We begin on the surface of the target, on a patch built mostly from strands and the loops beside them. It is a mixed surface. Aromatic side chains and a pair of prolines give it greasy ground, while lysines, arginines and glutamates put charge of both signs around them. A binder here has to cover the first and pair with the second.

The target is the putative tail fiber protein gp53-like C-terminal domain-containing protein from Fusobacterium mortiferum. The binder is a minibinder of 67 residues, and it meets this patch mainly with its third and fourth helices. Everything I say about structures and outcomes comes from computation; none of it has been measured at the bench.

Target sequence: MDNLIRINSDINTNILIKTGIFNSKVASGEENTIFFETPFPYKCIAVLVVDSGTSGVAITSWKIHATPTRTSFRAYYTNVQGNASSPYLTYLAIGY

Starting binder sequence: VSDPLAANLSDPEIRRLLAEARREYDAGNYKAAMTILKRIDDAIGGDAKDFDQSLVLDVMRLGRRVQ

Predicted starting complex, target first:
């Protein structure tokens, strides 16, 4: 069974997983548009993100802004502690 | 219009906007480039619609460079 995953007993759909790392170049609270390398054929179901910054001095919180699309998702960070100069996120996107 | 939040762009319109975004990017105007790319993305990121695949990939690739 190759990449075939069933999400609903009434449909038979291949689930695709896309991952990546993103480094924001905009200020805290400003929106980032984060493009996938290739589009989902139909829909992005969900995107999960985590702060993947390396500094112990600055701590950021990342939030998804709006519903992801098959080409991109939108996210912003806020500084919880310190001021991140180059905040990173790692994402896992699931869709079909 | 089927969705007031969705942009209705044709492939020729997307090609013109992509060229404009690329010029802004080459000039270092990254916010302007991303604004244009967001307009394009609103059109190509919706429900499955037949756009030229190479055009969609070019938009996404420029967007990844701007970010």
């Amino acid at each position: 069974m190759d990449n075939l995953i069933r999400i609903n007993s009434d449909i038979n759909t291949n689930i695709l997983i896309k991952t990546g790392i993103f480094n924001s170049k905009v200020a805290s609270g400003e929106e980032n548009t984060i493009f996938f390398e290739t589009p989902f054929p139909y829909k992005c179901i969900a995107v999960l993100v985590v702060d993947s910054g390396t500094s112990g001095v600055a701590i950021t919180s990342w939030k998804i802004h709006a519903t992801p699309t098959r080409t991109s998702f939108r996210a912003y960070y806020t500084n919880v502690q310190g001021n991140a100069s180059s905040p990173y996120l790692t994402y896992l996107a699931i869709g079909y | 219009v089927s969705d007031p939040l969705a942009a209705n762009l044709s492939d020729p319109e997307i090609r013109r906007l992509l060229a404009e975004a690329r010029r802004e990017y080459d000039a270092g105007n990254y916010k302007a480039a991303m604004t244009i790319l967001k307009r394009i993305d609103d059109a190509i990121g919706g429900d499955a619609k037949d756009f030229d695949q190479s055009l969609v990939l070019d938009v996404m690739r420029l967007g990844r460079r701007v970010q």

In the starting model, binder Met60 sits at the center, against target Phe35, Phe36, Thr38, Pro39 and Thr71. Around it, binder Asp41 and Asp42 pair with target Arg74, Lys38 with target Glu31, and Arg64 with target Glu37. At the chain's end, Gln67 lies on target Phe22 and Thr33. This is our first current lead. For each mutant, try to call the result before I give it.

## Mutant 1: positions 60 and 66

The swaps are methionine 60 to serine and valine 66 to aspartate, both on helix 4. Met60 is the central greasy contact just described, and Val66 only grazes target Lys25.

The predicted effect is strongly negative, and the current lead stays. The model can't place this mutant with confidence, so there are no new contacts to read. A likely reason is that serine is too small and too polar to replace methionine against the target's phenylalanines, though the second swap may contribute.

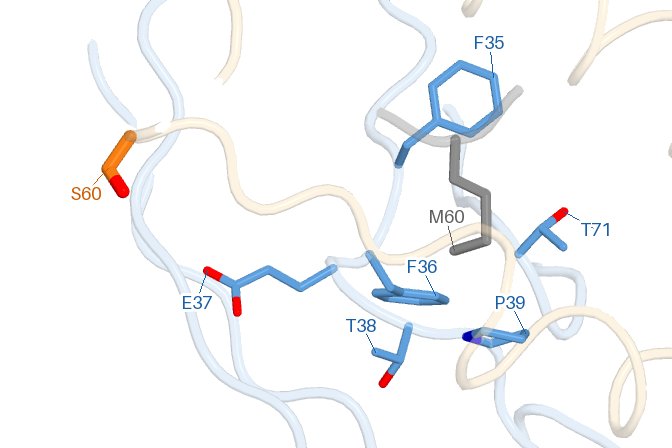
Methionine 60 to serine, laid onto the earlier design's pose, with the old side chain gray, the new one orange, and target Phe35, Phe36, Glu37, Thr38, Pro39 and Thr71 blue. Each close-up shows one of several predicted models, with close polar atoms joined by dashes; the description keeps to bonds found in a majority of the models.

## Mutant 2: positions 31, 41 and 63

Here we have lysine 31 to glycine, aspartate 41 to phenylalanine, and glycine 63 to histidine. Lys31 lightly touches target Glu30, and Gly63 does the same to target Phe35. Asp41 does much more: it packs on Phe35, hydrogen-bonds to Thr71 and Ser72, and forms a salt bridge with Arg74, all on the target.

This mutant ranks far lower than the current lead, which we keep. Its pose is uncertain too. Phenylalanine has no charge to offer Arg74, which probably hurts, but three swaps moved together.

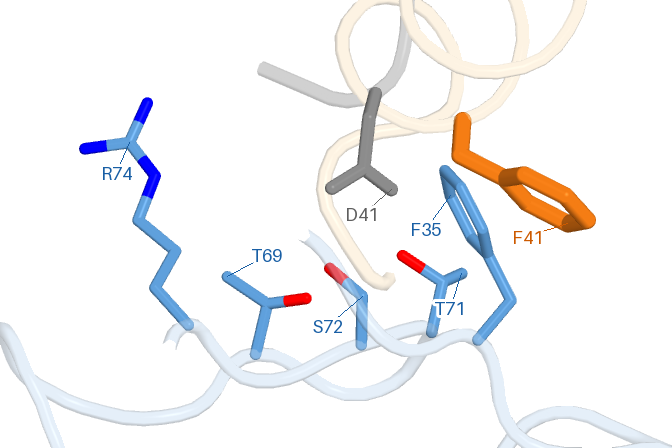
Aspartate 41 to phenylalanine, beside target Phe35, Thr69, Thr71, Ser72 and Arg74.

## Mutant 3: positions 38 and 47

Now lysine 38 to arginine, on helix 3, and aspartate 47 to glutamine, in the loop that follows. Lys38 forms a salt bridge with target Glu31, and Asp47 brushes target Arg70.

The two designs come out about level, so nothing is carried forward. Arg38 keeps the salt bridge with Glu31 but sits near target Arg74, a like charge. Gln47 holds no steady contact, and binder Asp41 loses its salt bridge with Arg74. The near tie probably reflects one positive side chain standing in for another at position 38.

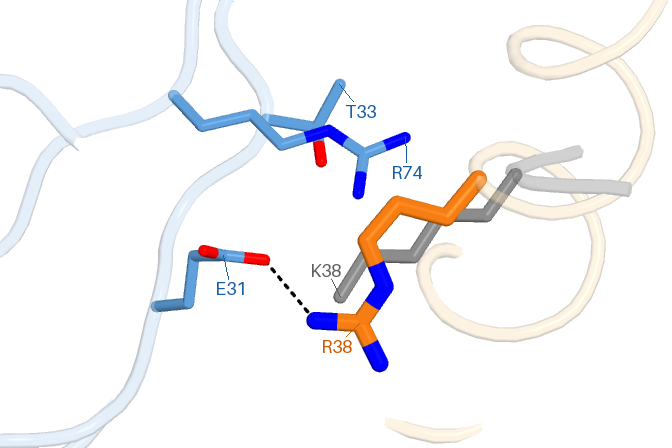
Lysine 38 to arginine, near target Glu31, Thr33 and Arg74.

## Mutant 4: positions 45, 47 and 48

Three neighbors change: glycine 45 to glutamate, aspartate 47 to tryptophan, and alanine 48 to arginine. Gly45 shares a backbone-to-backbone hydrogen bond with target Arg70, and the other two only skim that same arginine.

This one is predicted to bind much more weakly, and the current lead holds its place. No trustworthy arrangement emerges from the model. The likely trouble is bulk, with three larger side chains crowded into one short stretch, but we can't say which matters most.

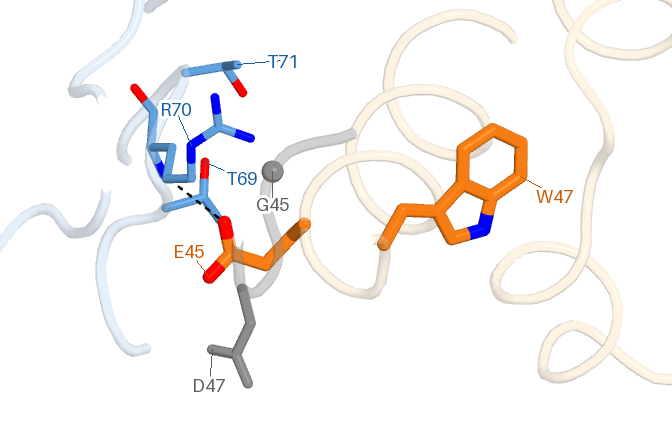
Glycine 45 to glutamate and aspartate 47 to tryptophan, near target Thr69, Arg70 and Thr71.

## Mutant 5: positions 47, 48 and 67

We stay in that loop for aspartate 47 to phenylalanine and alanine 48 to valine, then go to the chain's end for glutamine 67 to asparagine. Asp47 and Ala48 lightly touch target Arg70. Gln67 packs on target Phe22 and Thr33, its backbone hydrogen-bonds to Lys25, and its side chain hydrogen-bonds to the backbone of Thr33.

The mutant falls far below the current lead and is set aside. Phe47 still only skims Arg70, while Val48 gains packing on target Pro39 and Arg70. Asn67 keeps Phe22 and the side-chain hydrogen bond, but loses its packing on Thr33 and the bond to Lys25. Binder Met34 also lets go of target Phe35. Asparagine is shorter than glutamine and probably covers less, though that hardly explains so large a drop.

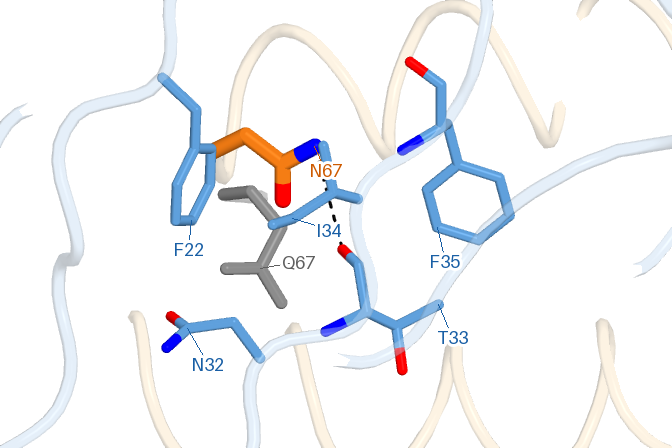
Glutamine 67 to asparagine, among target Phe22, Asn32, Thr33, Ile34 and Phe35.

## Mutant 6: positions 31, 53 and 60

The swaps are lysine 31 to leucine, glutamine 53 to asparagine, and methionine 60 to glutamine. Lys31 touches target Glu30 lightly, Gln53 does the same with target Pro39, and Met60 holds the central greasy contact.

Again the predicted effect is strongly negative, and the current lead is unchanged. The pose can't be trusted in detail. Glutamine is close to methionine in size but polar, so the greasy center probably objects to polarity as well as to lost bulk.

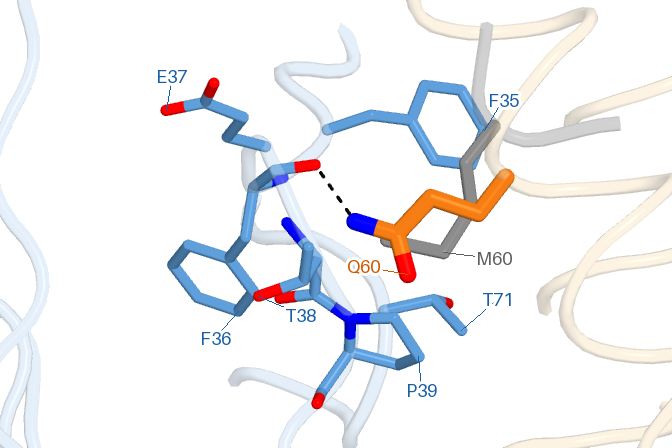
Methionine 60 to glutamine, facing target Phe35, Phe36, Glu37, Thr38, Pro39 and Thr71.

## Mutant 7: positions 53 and 67

Two positions return with different side chains: glutamine 53 to glutamate, and glutamine 67 to phenylalanine. Gln53 grazes target Pro39. Gln67 has its packing on Phe22 and Thr33 and its hydrogen bonds to Lys25 and Thr33.

This mutant ranks higher, and both swaps carry forward into a new current lead. Glu53 forms a salt bridge with target Arg70. Phe67 packs on target Phe22, Asn32, Thr33 and Phe35 and keeps the backbone hydrogen bond to Lys25, giving up the side-chain bond to Thr33. Binder Met34 shifts from target Phe35 to Val26. A new charge pair and a broader aromatic contact both plausibly help, and nothing here separates them.

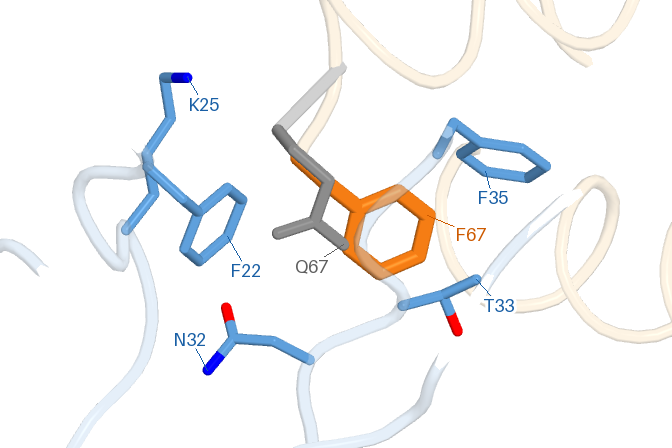
Glutamine 67 to phenylalanine, with target Phe22, Lys25, Asn32, Thr33 and Phe35.

## Mutant 8: positions 41 and 57

On the new lead, we try aspartate 41 to phenylalanine and leucine 57 to valine. Asp41 still has its packing, hydrogen bonds and salt bridge, and Leu57 packs on target Thr38.

It is predicted to bind far more weakly, so the current lead remains. This time the contacts are readable. Phe41 keeps the packing on target Phe35 but none of the polar contacts, and Val57 moves onto target Pro39. Three other binder contacts vanish: Lys31 with Glu30, Ile44 with Thr71, and Ala48 with Tyr42. The lost charge pairing with Arg74 is a likely part of the cost.

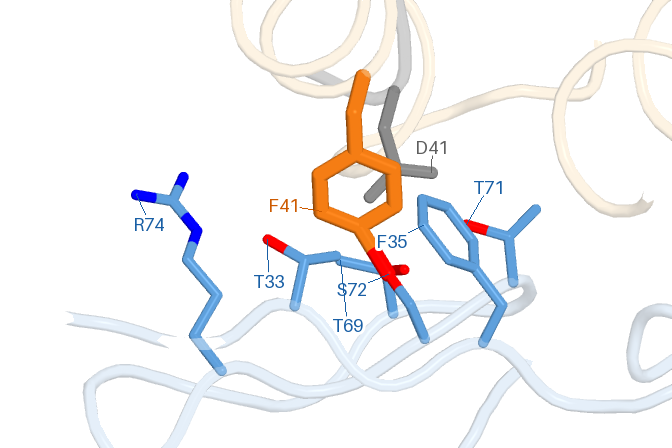
Aspartate 41 to phenylalanine, near target Thr33, Phe35, Thr69, Thr71, Ser72 and Arg74.

## Mutant 9: positions 44 and 53

Next come isoleucine 44 to glutamate and glutamate 53 to methionine. Ile44 packs on target Thr71, and Glu53 holds the salt bridge with target Arg70.

The mutant ranks far lower, and neither swap is kept. Its placement is too uncertain to list contacts. Methionine can't form a salt bridge with Arg70, which probably contributes, alongside whatever the charge at position 44 does.

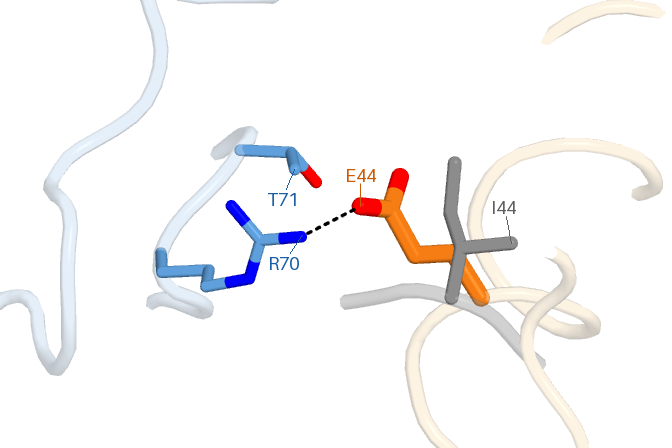
Isoleucine 44 to glutamate, beside target Arg70 and Thr71.

## Mutant 10: positions 57 and 67

Here leucine 57 goes to proline and phenylalanine 67 goes back to glutamine. Leu57 packs on target Thr38, and Phe67 covers target Phe22, Asn32, Thr33 and Phe35.

The predicted effect is negative, though not drastic, and the current lead stands. Pro57 has no steady contact. Gln67 keeps Phe22 and the backbone bond to Lys25, and its side chain now hydrogen-bonds to the backbone of Phe35. Elsewhere, binder Met34 returns to Phe35, Ile44 gains a backbone hydrogen bond to Arg70, and Lys49 gains one to the backbone of Pro41. Against that, Lys31 loses Glu30, Met34 loses Val26, and Ala48 loses Tyr42. So hydrogen bonds are gained while packing shrinks, and the missing aromatic ring is a reasonable suspect.

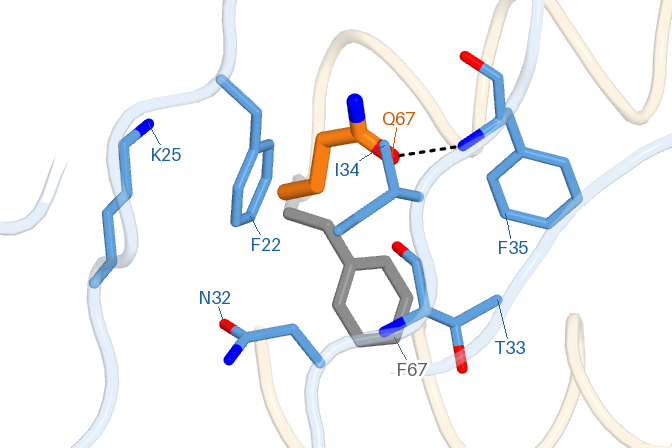
Phenylalanine 67 to glutamine, among target Phe22, Lys25, Asn32, Thr33, Ile34 and Phe35.

## Mutant 11: positions 11, 42 and 50

The swaps are aspartate 11 to glutamate, aspartate 42 to asparagine, and aspartate 50 to proline. Only Asp42 holds the target steadily, through a salt bridge with Arg74.

This mutant is predicted to bind more tightly, and all three swaps enter the new current lead. Asn42 hydrogen-bonds to Arg74 in place of the salt bridge, while Glu11 and Pro50 have no steady target contact. Binder Leu57 adds packing on target Pro39, and Ala48 loses Tyr42. Asp41 still pairs with Arg74, so a second acid may be dispensable, but the contacts don't really explain the gain.

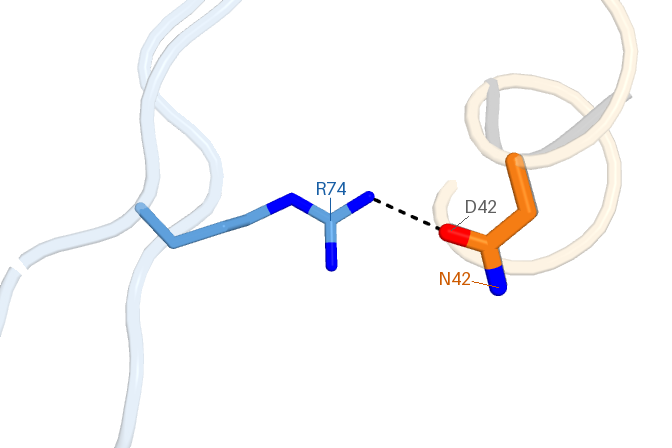
Aspartate 42 to asparagine, at target Arg74.

## Mutant 12: positions 56 and 67

We take valine 56 to asparagine and phenylalanine 67 to serine. Val56 packs on target Pro39, and Phe67 has its broad aromatic contact.

The drop is large, and the current lead is untouched. Asn56 merely brushes target Arg70. Ser67 keeps Phe22 and the backbone bond to Lys25, but loses Asn32, Thr33 and Phe35. Binder Met34 trades Val26 for Phe35, Ile44 and Gly45 gain backbone hydrogen bonds to Arg70, and Lys38 moves off Arg74. Both new side chains are polar where greasy ones sat, which probably explains part of the loss.

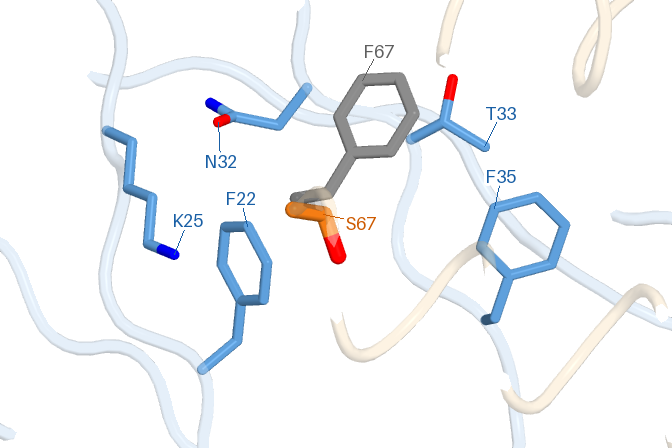
Phenylalanine 67 to serine, with target Phe22, Lys25, Asn32, Thr33 and Phe35.

## Mutant 13: positions 56 and 63

Valine 56 goes to tryptophan and glycine 63 to valine. Val56 packs on target Pro39, and Gly63 sits lightly against target Phe35.

The mutant lands far below the current lead, which we retain. No dependable pose comes back. Both swaps add bulk on helix 4, so crowding is a fair guess, with no way to divide the blame.

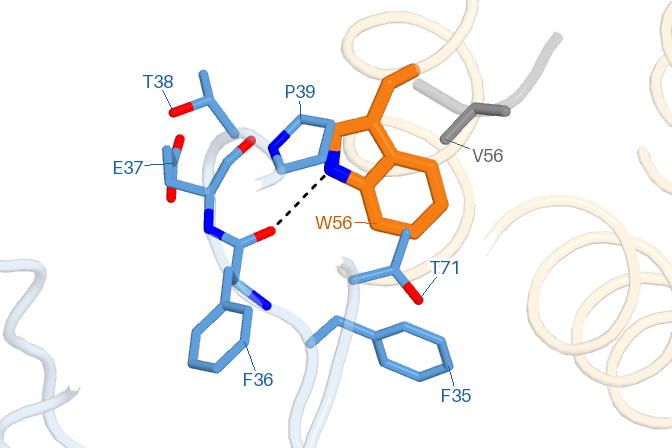
Valine 56 to tryptophan, near target Phe35, Phe36, Glu37, Thr38, Pro39 and Thr71.

## Mutant 14: positions 47 and 57

Now aspartate 47 to isoleucine and leucine 57 to histidine. In this lead, Asp47 forms a salt bridge with target Lys43, and Leu57 packs on target Thr38 and Pro39.

It ranks lower, and the current lead continues. Ile47 only skims target Tyr42 and Arg70, whereas His57 still packs on Thr38 and Pro39. Isoleucine has no charge for Lys43, a likely part of the loss, though histidine may also suit its greasy spot less well.

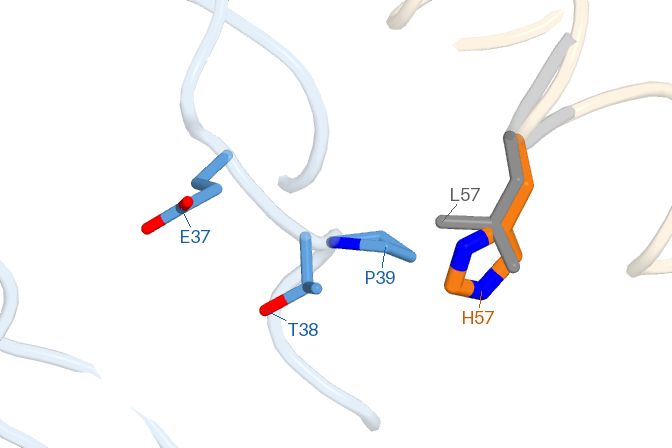
Leucine 57 to histidine, beside target Glu37, Thr38 and Pro39.

## Mutant 15: positions 45, 49 and 53

This mutant combines glycine 45 to serine, lysine 49 to arginine, and glutamate 53 to glycine. Gly45 lightly touches target Thr69, Arg70 and Thr71. Lys49 hydrogen-bonds to the backbone of Pro41 and packs on Arg70 despite the like charge. Glu53 has its salt bridge with Arg70.

The predicted effect is negative, so nothing is carried forward. Ser45 packs on Thr69, but Arg49 and Gly53 have no steady contact. Binder Lys38 loses its packing on Arg74, and Leu57 loses Pro39. With no side chain, glycine can't pair with Arg70, which is probably one of the costs.

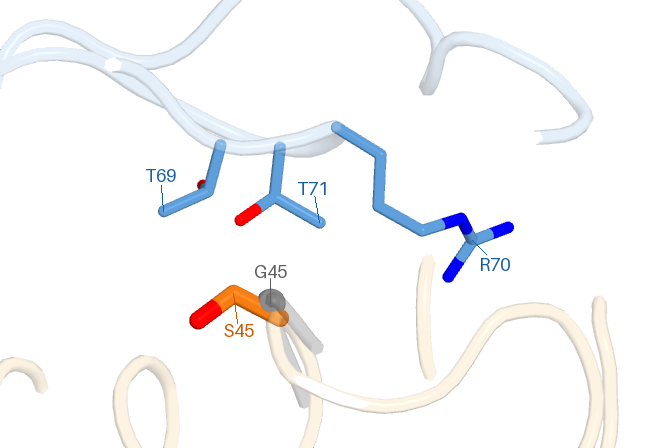
Glycine 45 to serine, near target Thr69, Arg70 and Thr71.

## Mutant 16: positions 41 and 47

Two acids go at once: aspartate 41 to phenylalanine and aspartate 47 to valine. Asp41 serves target Phe35, Thr71, Ser72 and Arg74, and Asp47 pairs with target Lys43.

This design is predicted to bind much more weakly, and the current lead survives. The model is unsure of the pose. Removing two negative charges that face positive target residues is the simplest inference.

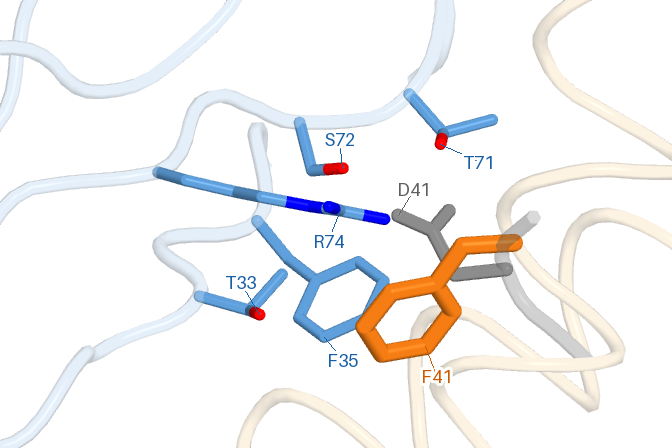
Aspartate 41 to phenylalanine, among target Thr33, Phe35, Thr71, Ser72 and Arg74.

## Mutant 17: positions 49 and 64

Here we make lysine 49 to leucine and arginine 64 to valine. Lys49 has its contacts with Pro41 and Arg70. Arg64 forms a salt bridge with target Glu37, packs on Phe35 and Glu37, and hydrogen-bonds to the backbone of Phe35.

The mutant ranks lower, and the current lead stays. Leu49 finds no steady contact, and Val64 only grazes target Phe35 and Phe36. Binder Lys31 also loses Glu30, and Phe67 loses Asn32. Valine is short and uncharged, so the lost pairing with Glu37 probably matters.

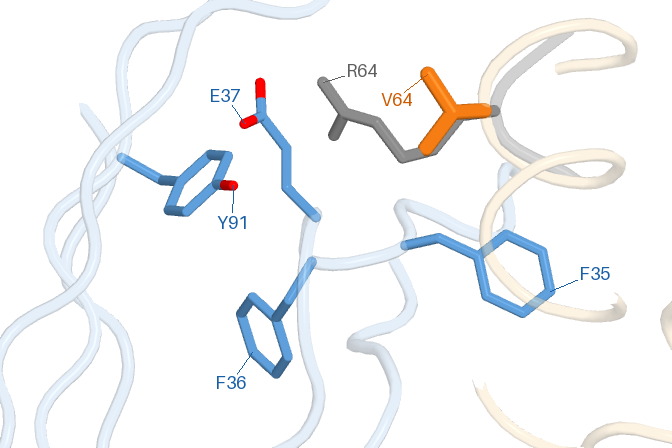
Arginine 64 to valine, near target Phe35, Phe36, Glu37 and Tyr91.

## Mutant 18: positions 4, 42 and 67

The swaps are proline 4 to serine, asparagine 42 to aspartate, and phenylalanine 67 to glutamine. Pro4 touches nothing steadily, Asn42 hydrogen-bonds to target Arg74, and Phe67 has its aromatic contact.

It is predicted to bind more weakly than the current lead, and no swap is kept. Ser4 and Asp42 have no steady contact. Gln67 again holds Phe22, the backbone bond to Lys25, and a side-chain bond to the backbone of Phe35. Binder Met34 swaps Val26 for Phe35, and Lys31 loses Glu30. Less aromatic cover at position 67 is again a plausible contributor.

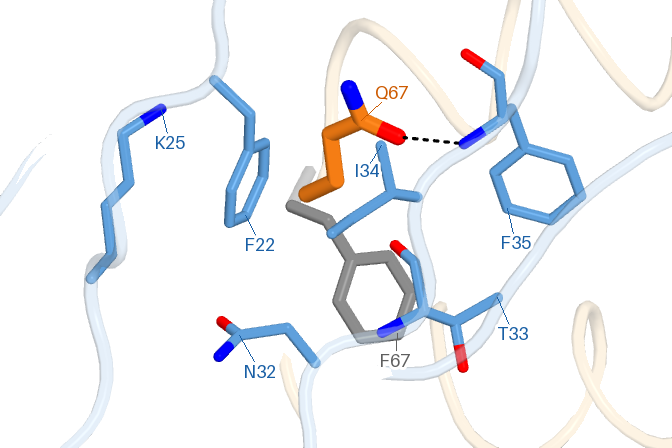
Phenylalanine 67 to glutamine, with target Phe22, Lys25, Asn32, Thr33, Ile34 and Phe35.

## The best design

The overall best is the eleventh mutant, which ranks far above the starting design. It carries glutamate 11, asparagine 42, proline 50, glutamate 53 and phenylalanine 67.

Final binder sequence: VSDPLAANLSEPEIRRLLAEARREYDAGNYKAAMTILKRIDNAIGGDAKPFDESLVLDVMRLGRRVF

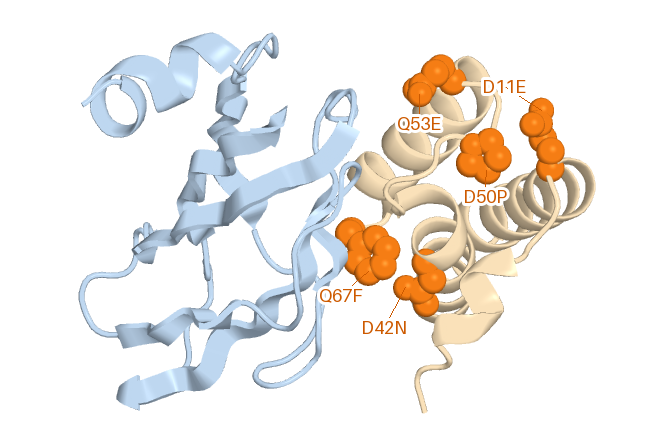
The whole final complex, with the target pale blue, the binder pale orange, and the side chains that differ from the start shown as orange spheres.

## What this target wants from a binder

The predictions favor a greasy center ringed by matched charges. Position 60 faces target Phe35, Phe36 and Pro39 and favors methionine; serine and glutamine both come with large drops, always in company. Nearby, valine at 56 and leucine at 57 look best left alone, since every mutant that changes them ranks lower.

Position 67 favors an aromatic side chain against target Phe22 and Phe35. Phenylalanine arrives with a gain, and mutants carrying glutamine or serine in its place fall back.

For charge, keep aspartate at 41 for target Arg74. Phenylalanine there fails to rank well in three different combinations, the most repeated signal we have. Glutamate at 53 suits Arg70, and arginine at 64 suits Glu37. A positive residue at 38 suits Glu31, where lysine and arginine look similar. Aspartate at 47 seems useful once it pairs with Lys43, though glutamine costs little in the starting design. Position 42 does well as asparagine, for reasons the contacts leave open.

What to avoid, on these predictions, is polarity at the greasy center, loss of the acids facing Arg70 and Arg74, and extra bulk around glycine 45. Most of these swaps were tested together, so treat each position's share as a hypothesis.